# Designing a nanobody against a DUF4142 protein

The target was a DUF4142 domain-containing protein from Comamonadaceae, and the binder was a nanobody (VHH).

Target sequence: MQKTFIALALFTATGLAFAAVDKADQKFMEKAAGGNMAEVEVGKMVEGKAQDASVKAFGSTLVKDHSAANDELKALASSKGVTLPSSLPRDEQKKVDKLNKSKHFEKDFVKDSVKDHKKDIKEFEKASKDAKDPDVKAWATKTLPTLQAHLQTAEGLEKDVKGK

Starting nanobody: QVQLVQSGGGLVQAGGSLRLSCAASVRISSLILMGWYRQAPGKQRELVADITDGGTTNYADSGKGRFTISRDNAKNTVYLQMNRLKPEDTAVYYCHASYLRYGIRSAWGQGTQVTVSS

This is the structural model for those sequences.
Amino acid sequence: MQKTFIALALFTATGLAFAAVDKADQKFMEKAAGGNMAEVEVGKMVEGKAQDASVKAFGSTLVKDHSAANDELKALASSKGVTLPSSLPRDEQKKVDKLNKSKHFEKDFVKDSVKDHKKDIKEFEKASKDAKDPDVKAWATKTLPTLQAHLQTAEGLEKDVKGK
Amino acid sequence: QVQLVQSGGGLVQAGGSLRLSCAASVRISSLILMGWYRQAPGKQRELVADITDGGTTNYADSGKGRFTISRDNAKNTVYLQMNRLKPEDTAVYYCHASYLRYGIRSAWGQGTQVTVSS
């Protein structure tokens, strides 16, 4: 009598499991991605349309810094299994289009930039304290000084534009 | 790669104190965020406290008023002072750091057991 033992190979998938990101953290990342894309689009528009050298230079700064911030955010989202918007959200596109048609382009850009960065700083301050994922919290913490520097520049430009 | 080496911990009676230490292999001023997490058996890992490179601290409610996070840049070390310990504080405590290297990265310490007996 020949006893044949068939060994059943159990395949255990030991792949890297993505920890679920809290819904509030995911929403922060999605909103930040949309904001970064909008700032890059606006910055490129400013590079092409602005006449004032300081305004043009600020546009270039926005392109550089928000592109870098969004590259970091994309890598973070990928590592967490979070899907980010791949194109500019509709509400952001409407703001970009309105600015592009402005009769007072430089003045409206600088004014919009002050308003938008104040809002972003408030959201990033909240995430830097309240985010549940430590890497999301760290990214908000790291990015916050850049947004604060942008606001300071925009406020200075707003003052200069008014005096002309 | 950032390495974190923990020390401190052990067994203590309720009401006692412990100080946990976490030494980094790099200057801690180059790290975005350092902090302490804990995990009790059968529970999820939870934040205890964290501190930014600028010195801003944040505390979970469970240890607020009893725990103090601090840092010493000269020693490349972050501390968690835990006072008035309760049995509910029994857990493995992990040091954490976030830093920038091809994106945001995390480093974790090896873990330190804290056991609070009644």
């Amino acid at each position: 009598m020949q006893k044949t033992f068939i060994a059943l190979a159990l395949f255990t998938a030991t792949g890297l499991a993505f920890a679920a990101v809290d819904k509030a953290d995911q929403k922060f990342m999605e909103k930040a991605a949309g904001g970064n894309m909008a700032e890059v689009e606006v910055g490129k528009m400013v590079e092409g349309k602005a006449q004032d050298a300081s305004v043009k230079a600020f546009g270039s700064t926005l392109v550089k810094d928000h592109s870098a911030a969004n590259d970091e955010l994309k890598a973070l989202a990928s590592s967490k299994g979070v899907t980010l918007p791949s194109s500019l959200p509709r509400d952001e596109q409407k703001k970009v289009d309105k600015l592009n048609k402005s009769k007072h382009f430089e003045k409206d850009f600088v004014k919009d930039s002050v308003k938008d960065h104040k809002k972003d700083i408030k959201e990033f301050e909240k995430a830097s304290k309240d985010a549940k994922d430590p890497d999301v919290k760290a990214w908000a913490t790291k990015t916050l000084p850049t947004l604060q520097a942008h606001l300071q520049t925009a406020e200075g430009l707003e003052k200069d534009v008014k005096g002309k | 790669q950032v390495q974190l080496v923990q020390s401190g911990g052990g067994l203590v009676q309720a009401g006692g104190s412990l100080r946990l230490s976490c030494a980094a292999s790099v200057r801690i001023s180059s790290l975005i965020l350092m902090g302490w997490y804990r995990q009790a058996p059968g529970k999820q890992r939870e934040l205890v406290a964290d501190i930014t490179d600028g010195g801003t601290t944040n505390y979970a409610d469970s240890g607020k008023g009893r725990f103090t996070i601090s840092r010493d840049n000269a020693k490349n070390t972050v501390y968690l002072q835990m006072n008035r310990l309760k049995p509910e504080d029994t857990a493995v405590y992990y040091c954490h750091a976030s830093y920038l290297r091809y994106g945001i990265r995390s480093a974790w310490g090896q873990g330190t057991q804290v056991t609070v007996s009644s």

The target site was mostly helical. It combined charged residues (Glu72, Lys129, Asp135, Lys137 and Lys142) with uncharged ones (Pro134, Ala138, Trp139, Thr141, Leu144 and Pro145), and a loop added Phe18 and Ala19. Numbering runs sequentially along each chain and follows no antibody scheme.

Binding was never measured: all structures and outcomes were computed predictions. Each variant was made from the best nanobody so far, called the template, and compared with it. The first template had no reliable placement on the target.

## The binder's CDR loops

With isoleucine in place of Leu33 in CDR1 and alanine in place of Ser98 in CDR3, the first variant scored below the template. Neither design could be placed reliably, so no contact explained the difference.

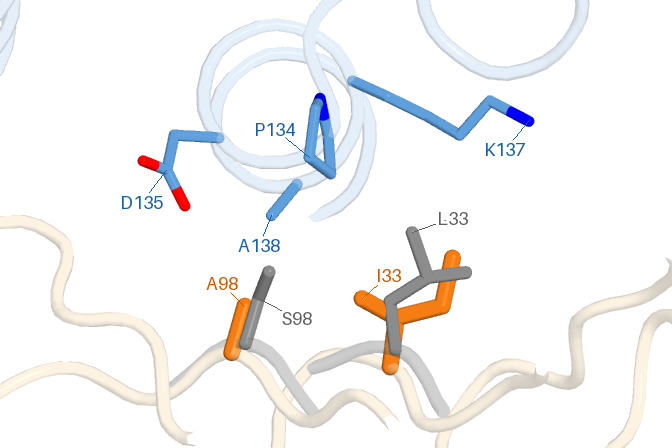
Isoleucine in place of Leu33 and alanine in place of Ser98, with old side chains gray, new ones orange, and target Pro134, Asp135, Lys137 and Ala138 blue. The close-ups each come from a single predicted structure, whose polar contacts are dashed; the description keeps to bonds found in a majority of the models.

Asparagine in place of Asp50 in CDR2, with tyrosine in place of Arg105 in CDR3, was predicted to be harmful. Each mutation removed a charge, but the placement remained too uncertain to interpret.

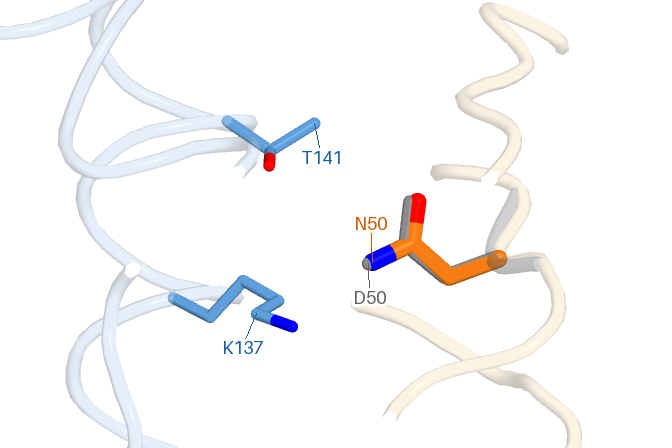
Asparagine in place of Asp50, overlaid near target Lys137 and Thr141.

Leucine in place of Gly54 in CDR2 was expected to help, and this variant became the template. The nanobody now had a defined pose, although Leu54 made no consistent contact with the target. Leucine is less flexible than glycine and may have restrained the loop.

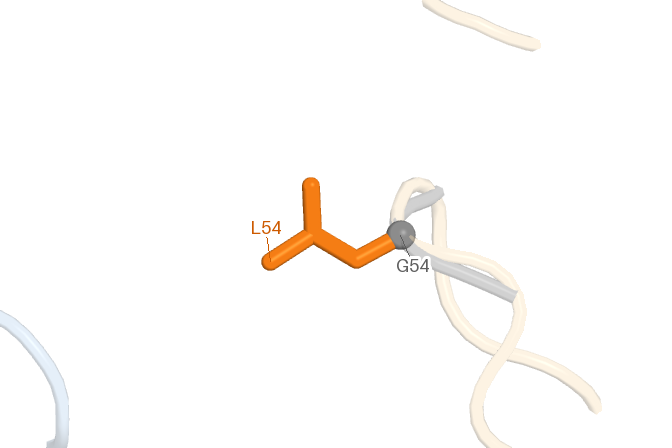
Leucine in place of Gly54, with the two binders overlaid.

## The helical face from Pro134 to Lys142 of the target

Asparagine in place of Thr52 in CDR2 and phenylalanine in place of Leu100 in CDR3 were together predicted to stabilize the complex, and both were kept. Leu100 had rested against target Glu72, whereas Phe100 also reached target Lys142. A broad aromatic ring can cover the aliphatic stems of such charged side chains. Asn52 only grazed target Thr141, against which Thr52 had packed. The pose also shifted, and binder Ile104 replaced Leu33 against target Ala138, so no single change could take the credit.

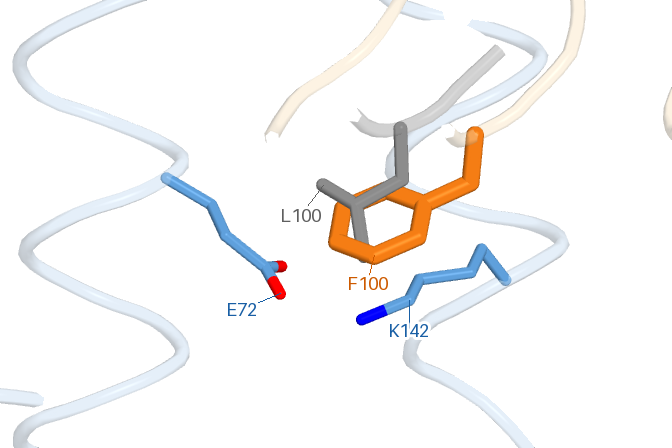
Phenylalanine in place of Leu100, beside target Glu72 and Lys142.

Glutamate in place of Asp50, with glycine in place of Tyr102 in CDR3, left computed binding about the same, and the template was retained. Asp50 had formed a salt bridge with target Lys137. The longer glutamate preserved the bridge and also lay against that lysine. Neither residue at position 102 touched the target consistently.

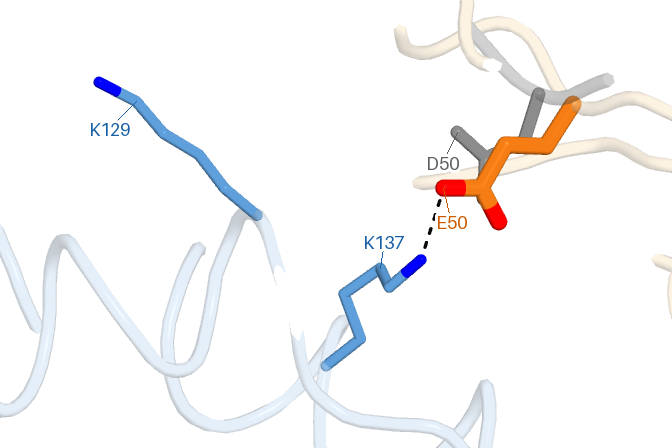
Glutamate in place of Asp50, with target Lys129 and Lys137.

Glutamine in place of Asp50 and aspartate in place of His96 in CDR3 were predicted to destabilize the complex severely, and the variant had no reliable pose. Neutral glutamine could not reproduce the salt bridge to target Lys137, while aspartate put a charge where His96 had met the target's nonpolar Pro134. Either mutation, or both, could have been responsible.

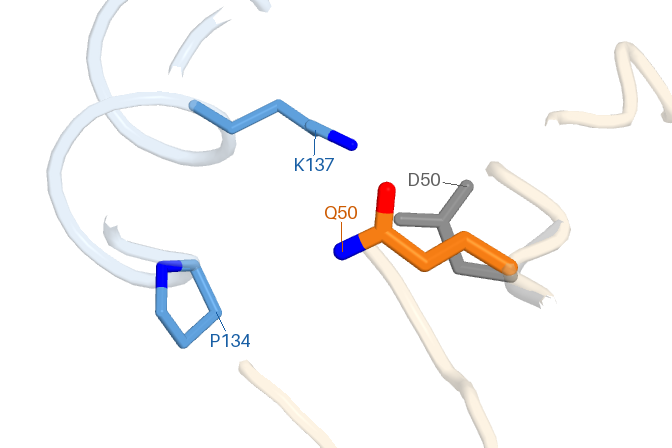
Glutamine in place of Asp50, overlaid near target Pro134 and Lys137.

With glutamine in place of Arg101, glycine in place of Tyr102 and threonine in place of Arg105, computed binding went up. All three CDR3 mutations entered the template. The contacts did not explain the gain: positions 101 and 102 still had no consistent partner, and position 105 still only brushed target Asp135.

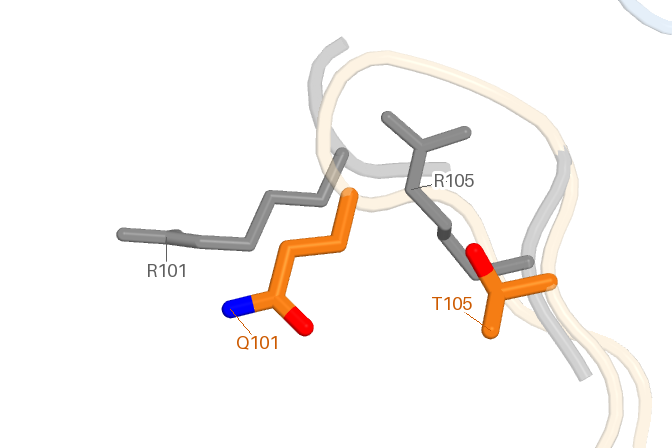
Threonine in place of Arg105 and glutamine in place of Arg101.

Glutamate in place of Asp50, paired with alanine in place of Ser98, was expected to hurt and was set aside. Glu50 kept the salt bridge and packed against target Lys137, and binder Leu33 regained contact with target Ala138. However, Ser98 had made hydrogen bonds to the target's Asp135 and the backbone of its Pro134, whereas Ala98, lacking a hydroxyl, merely grazed Ala138. In this template, the lost bonds probably outweighed the added packing.

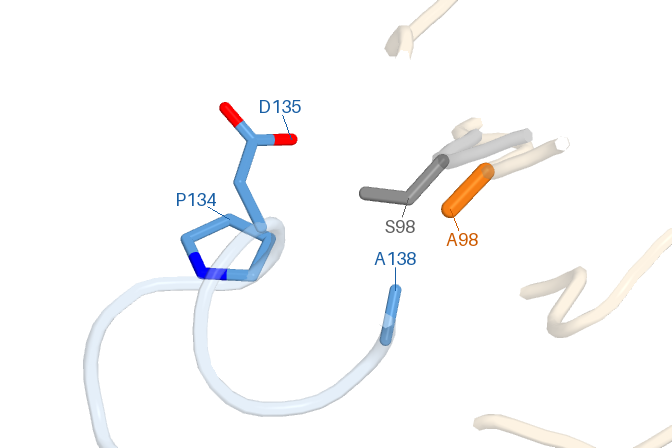
Alanine in place of Ser98, near target Pro134, Asp135 and Ala138.

## The CDR2 edge of the interface

A variant with asparagine in place of Asp53 and tyrosine in place of Thr57 scored above the template and replaced it. Position 53 still only skimmed target Thr141, and position 57 remained without a consistent partner. The differences appeared in neighboring binder residues: Asn52 settled against Thr141, and Leu54 against both Thr141 and target Leu144. Closer seating of CDR2 may have produced the gain, although binder Ser98 lost its hydrogen bond to the backbone of target Pro134.

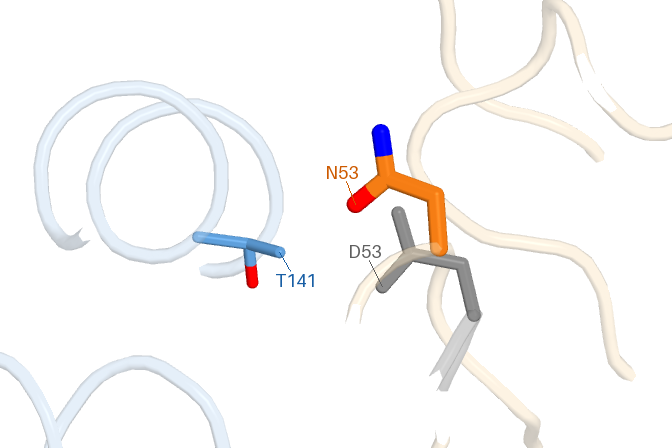
Asparagine in place of Asp53, beside target Thr141.

Glycine in place of Leu54 sent computed binding down, so leucine stayed. Its contacts with target Thr141 and Leu144 vanished with the side chain. This single reversal agreed with the earlier result at position 54 and suggested that leucine now supplied useful hydrophobic packing, besides any restraint on the loop.

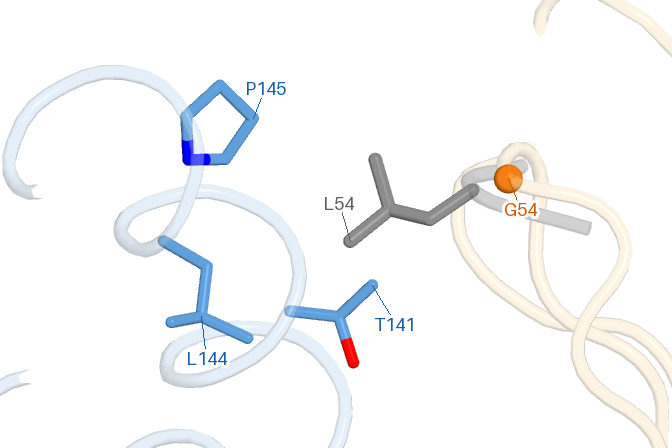
Glycine in place of Leu54, with target Thr141, Leu144 and Pro145.

## Around the target's Asp135 and Lys137

Alanine in place of Ser98, on its own, was predicted to be harmless but offered no clear gain and was not adopted. In this template Ser98 only brushed target Pro134, Asp135 and Ala138, and alanine kept the light contact with Ala138. With its hydrogen bonds already gone, the hydroxyl appeared dispensable.

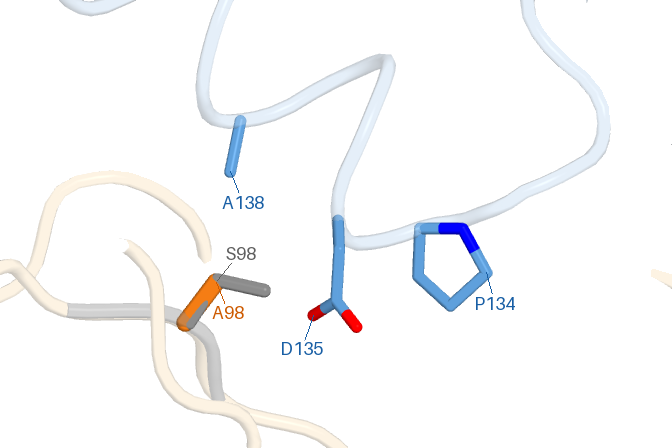
Alanine in place of Ser98, with target Pro134, Asp135 and Ala138.

Lysine in place of Asp50, together with valine in place of Ser98, scored far below the template, and the pose became uncertain. Lysine replaced the salt bridge partner of target Lys137 with a like charge that probably repelled it. Branched valine might also have crowded the surface that serine had lightly touched.

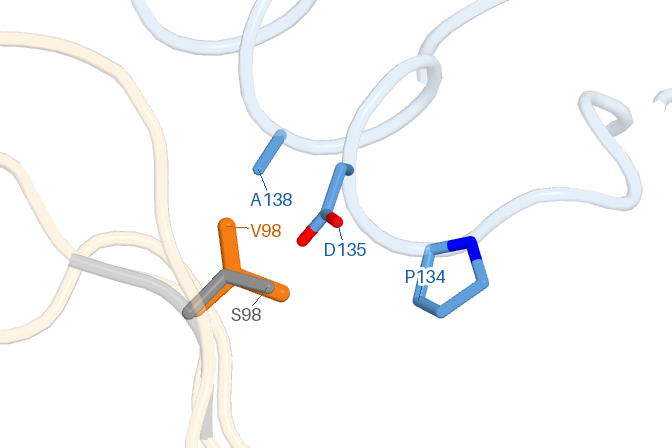
Valine in place of Ser98, overlaid near target Pro134, Asp135 and Ala138.

Serine in place of Asp50 and phenylalanine in place of Asn52 were predicted to be very harmful, leaving no dependable placement. Serine offered target Lys137 no negative charge, and phenylalanine may have been too bulky where asparagine had fitted against target Thr141. The two effects could not be separated.

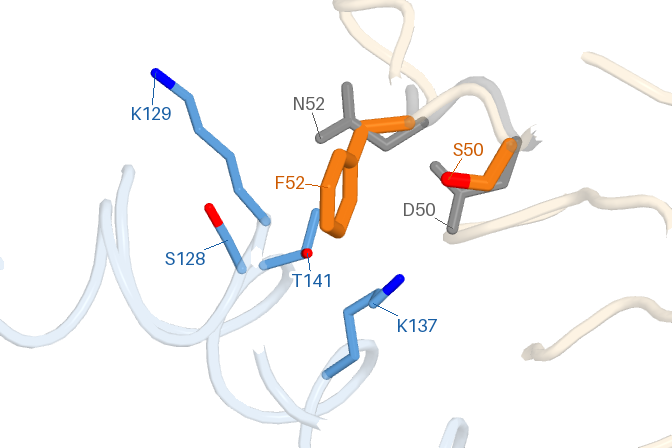
Phenylalanine in place of Asn52 and serine in place of Asp50, overlaid near target Ser128, Lys129, Lys137 and Thr141.

With isoleucine in place of Thr105 and methionine in place of Ser106, both in CDR3, computed binding went down sharply, and the template stood. Ser106 had formed a hydrogen bond with target Asp135. Methionine lay against Asp135 and its neighbor Pro134 but could not replace that bond. Position 105 lost its faint contact with Asp135, and binder His96 came away from Pro134. Exchanging a carboxylate's polar partner for nonpolar bulk was a plausible cause, although neither mutation was tested alone.

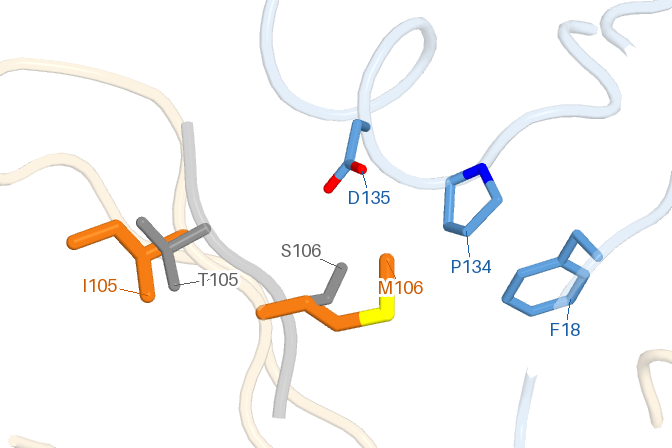
Methionine in place of Ser106 and isoleucine in place of Thr105, with target Phe18, Pro134 and Asp135.

Glutamate in place of Asp50 and alanine in place of Ser98 were predicted to stabilize the complex, and both were kept. Glu50 retained the salt bridge to target Lys137 and added packing, while Ala98 lightly touched target Ala138. The pose shifted, bringing the binder's framework residue Trp108 against target Pro134. The same pair had been expected to hurt when Ser98 still made hydrogen bonds. Now that alanine alone was neutral, the gain probably came from glutamate or from the two acting together. The value of a mutation thus depended on its template.

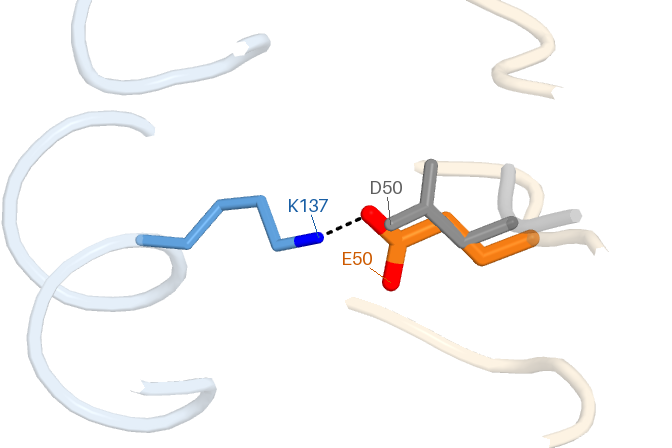
Glutamate in place of Asp50, beside target Lys137.

## The assembled interface

That variant was the best overall. It scored far above the starting nanobody, and its interface was predicted with confidence.

Final nanobody: QVQLVQSGGGLVQAGGSLRLSCAASVRISSLILMGWYRQAPGKQRELVAEINNLGTYNYADSGKGRFTISRDNAKNTVYLQMNRLKPEDTAVYYCHAAYFQGGITSAWGQGTQVTVSS

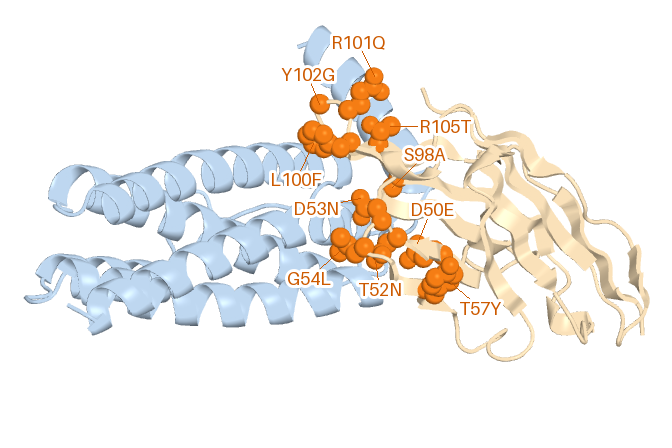
The final complex, with the target pale blue, the binder pale orange and side chains that differ from the start as orange spheres.

The predictions favored an acidic side chain at binder position 50, opposite target Lys137. Aspartate and glutamate both formed the salt bridge, and every variant lacking an acid there scored below its template, although each carried a second mutation. They also favored leucine at position 54, which finally lay against target Thr141, Leu144 and Pro145.

Evidence from combined mutations supported an aromatic ring at position 100 against target Glu72 and Lys142, a compact residue at 52 against Thr141, and a small hydrogen bond donor at 106 for Asp135. In the final model, binder Tyr37, His96 and Trp108 surrounded target Pro134, while binder Ile32, Leu33 and Ile104 covered the surface around target Ala138. At the margins, binder Arg45 and Trp108 met target Phe18, and binder Asn58 formed a hydrogen bond with the backbone of target Lys129.

The predictions argued against glycine at 54 and, less directly, against a neutral or positive residue at 50, an acid at 96, and bulky nonpolar side chains at 52 or at 105 and 106. They favored keeping serine at 98 while it made hydrogen bonds, and accepted alanine once those bonds were gone.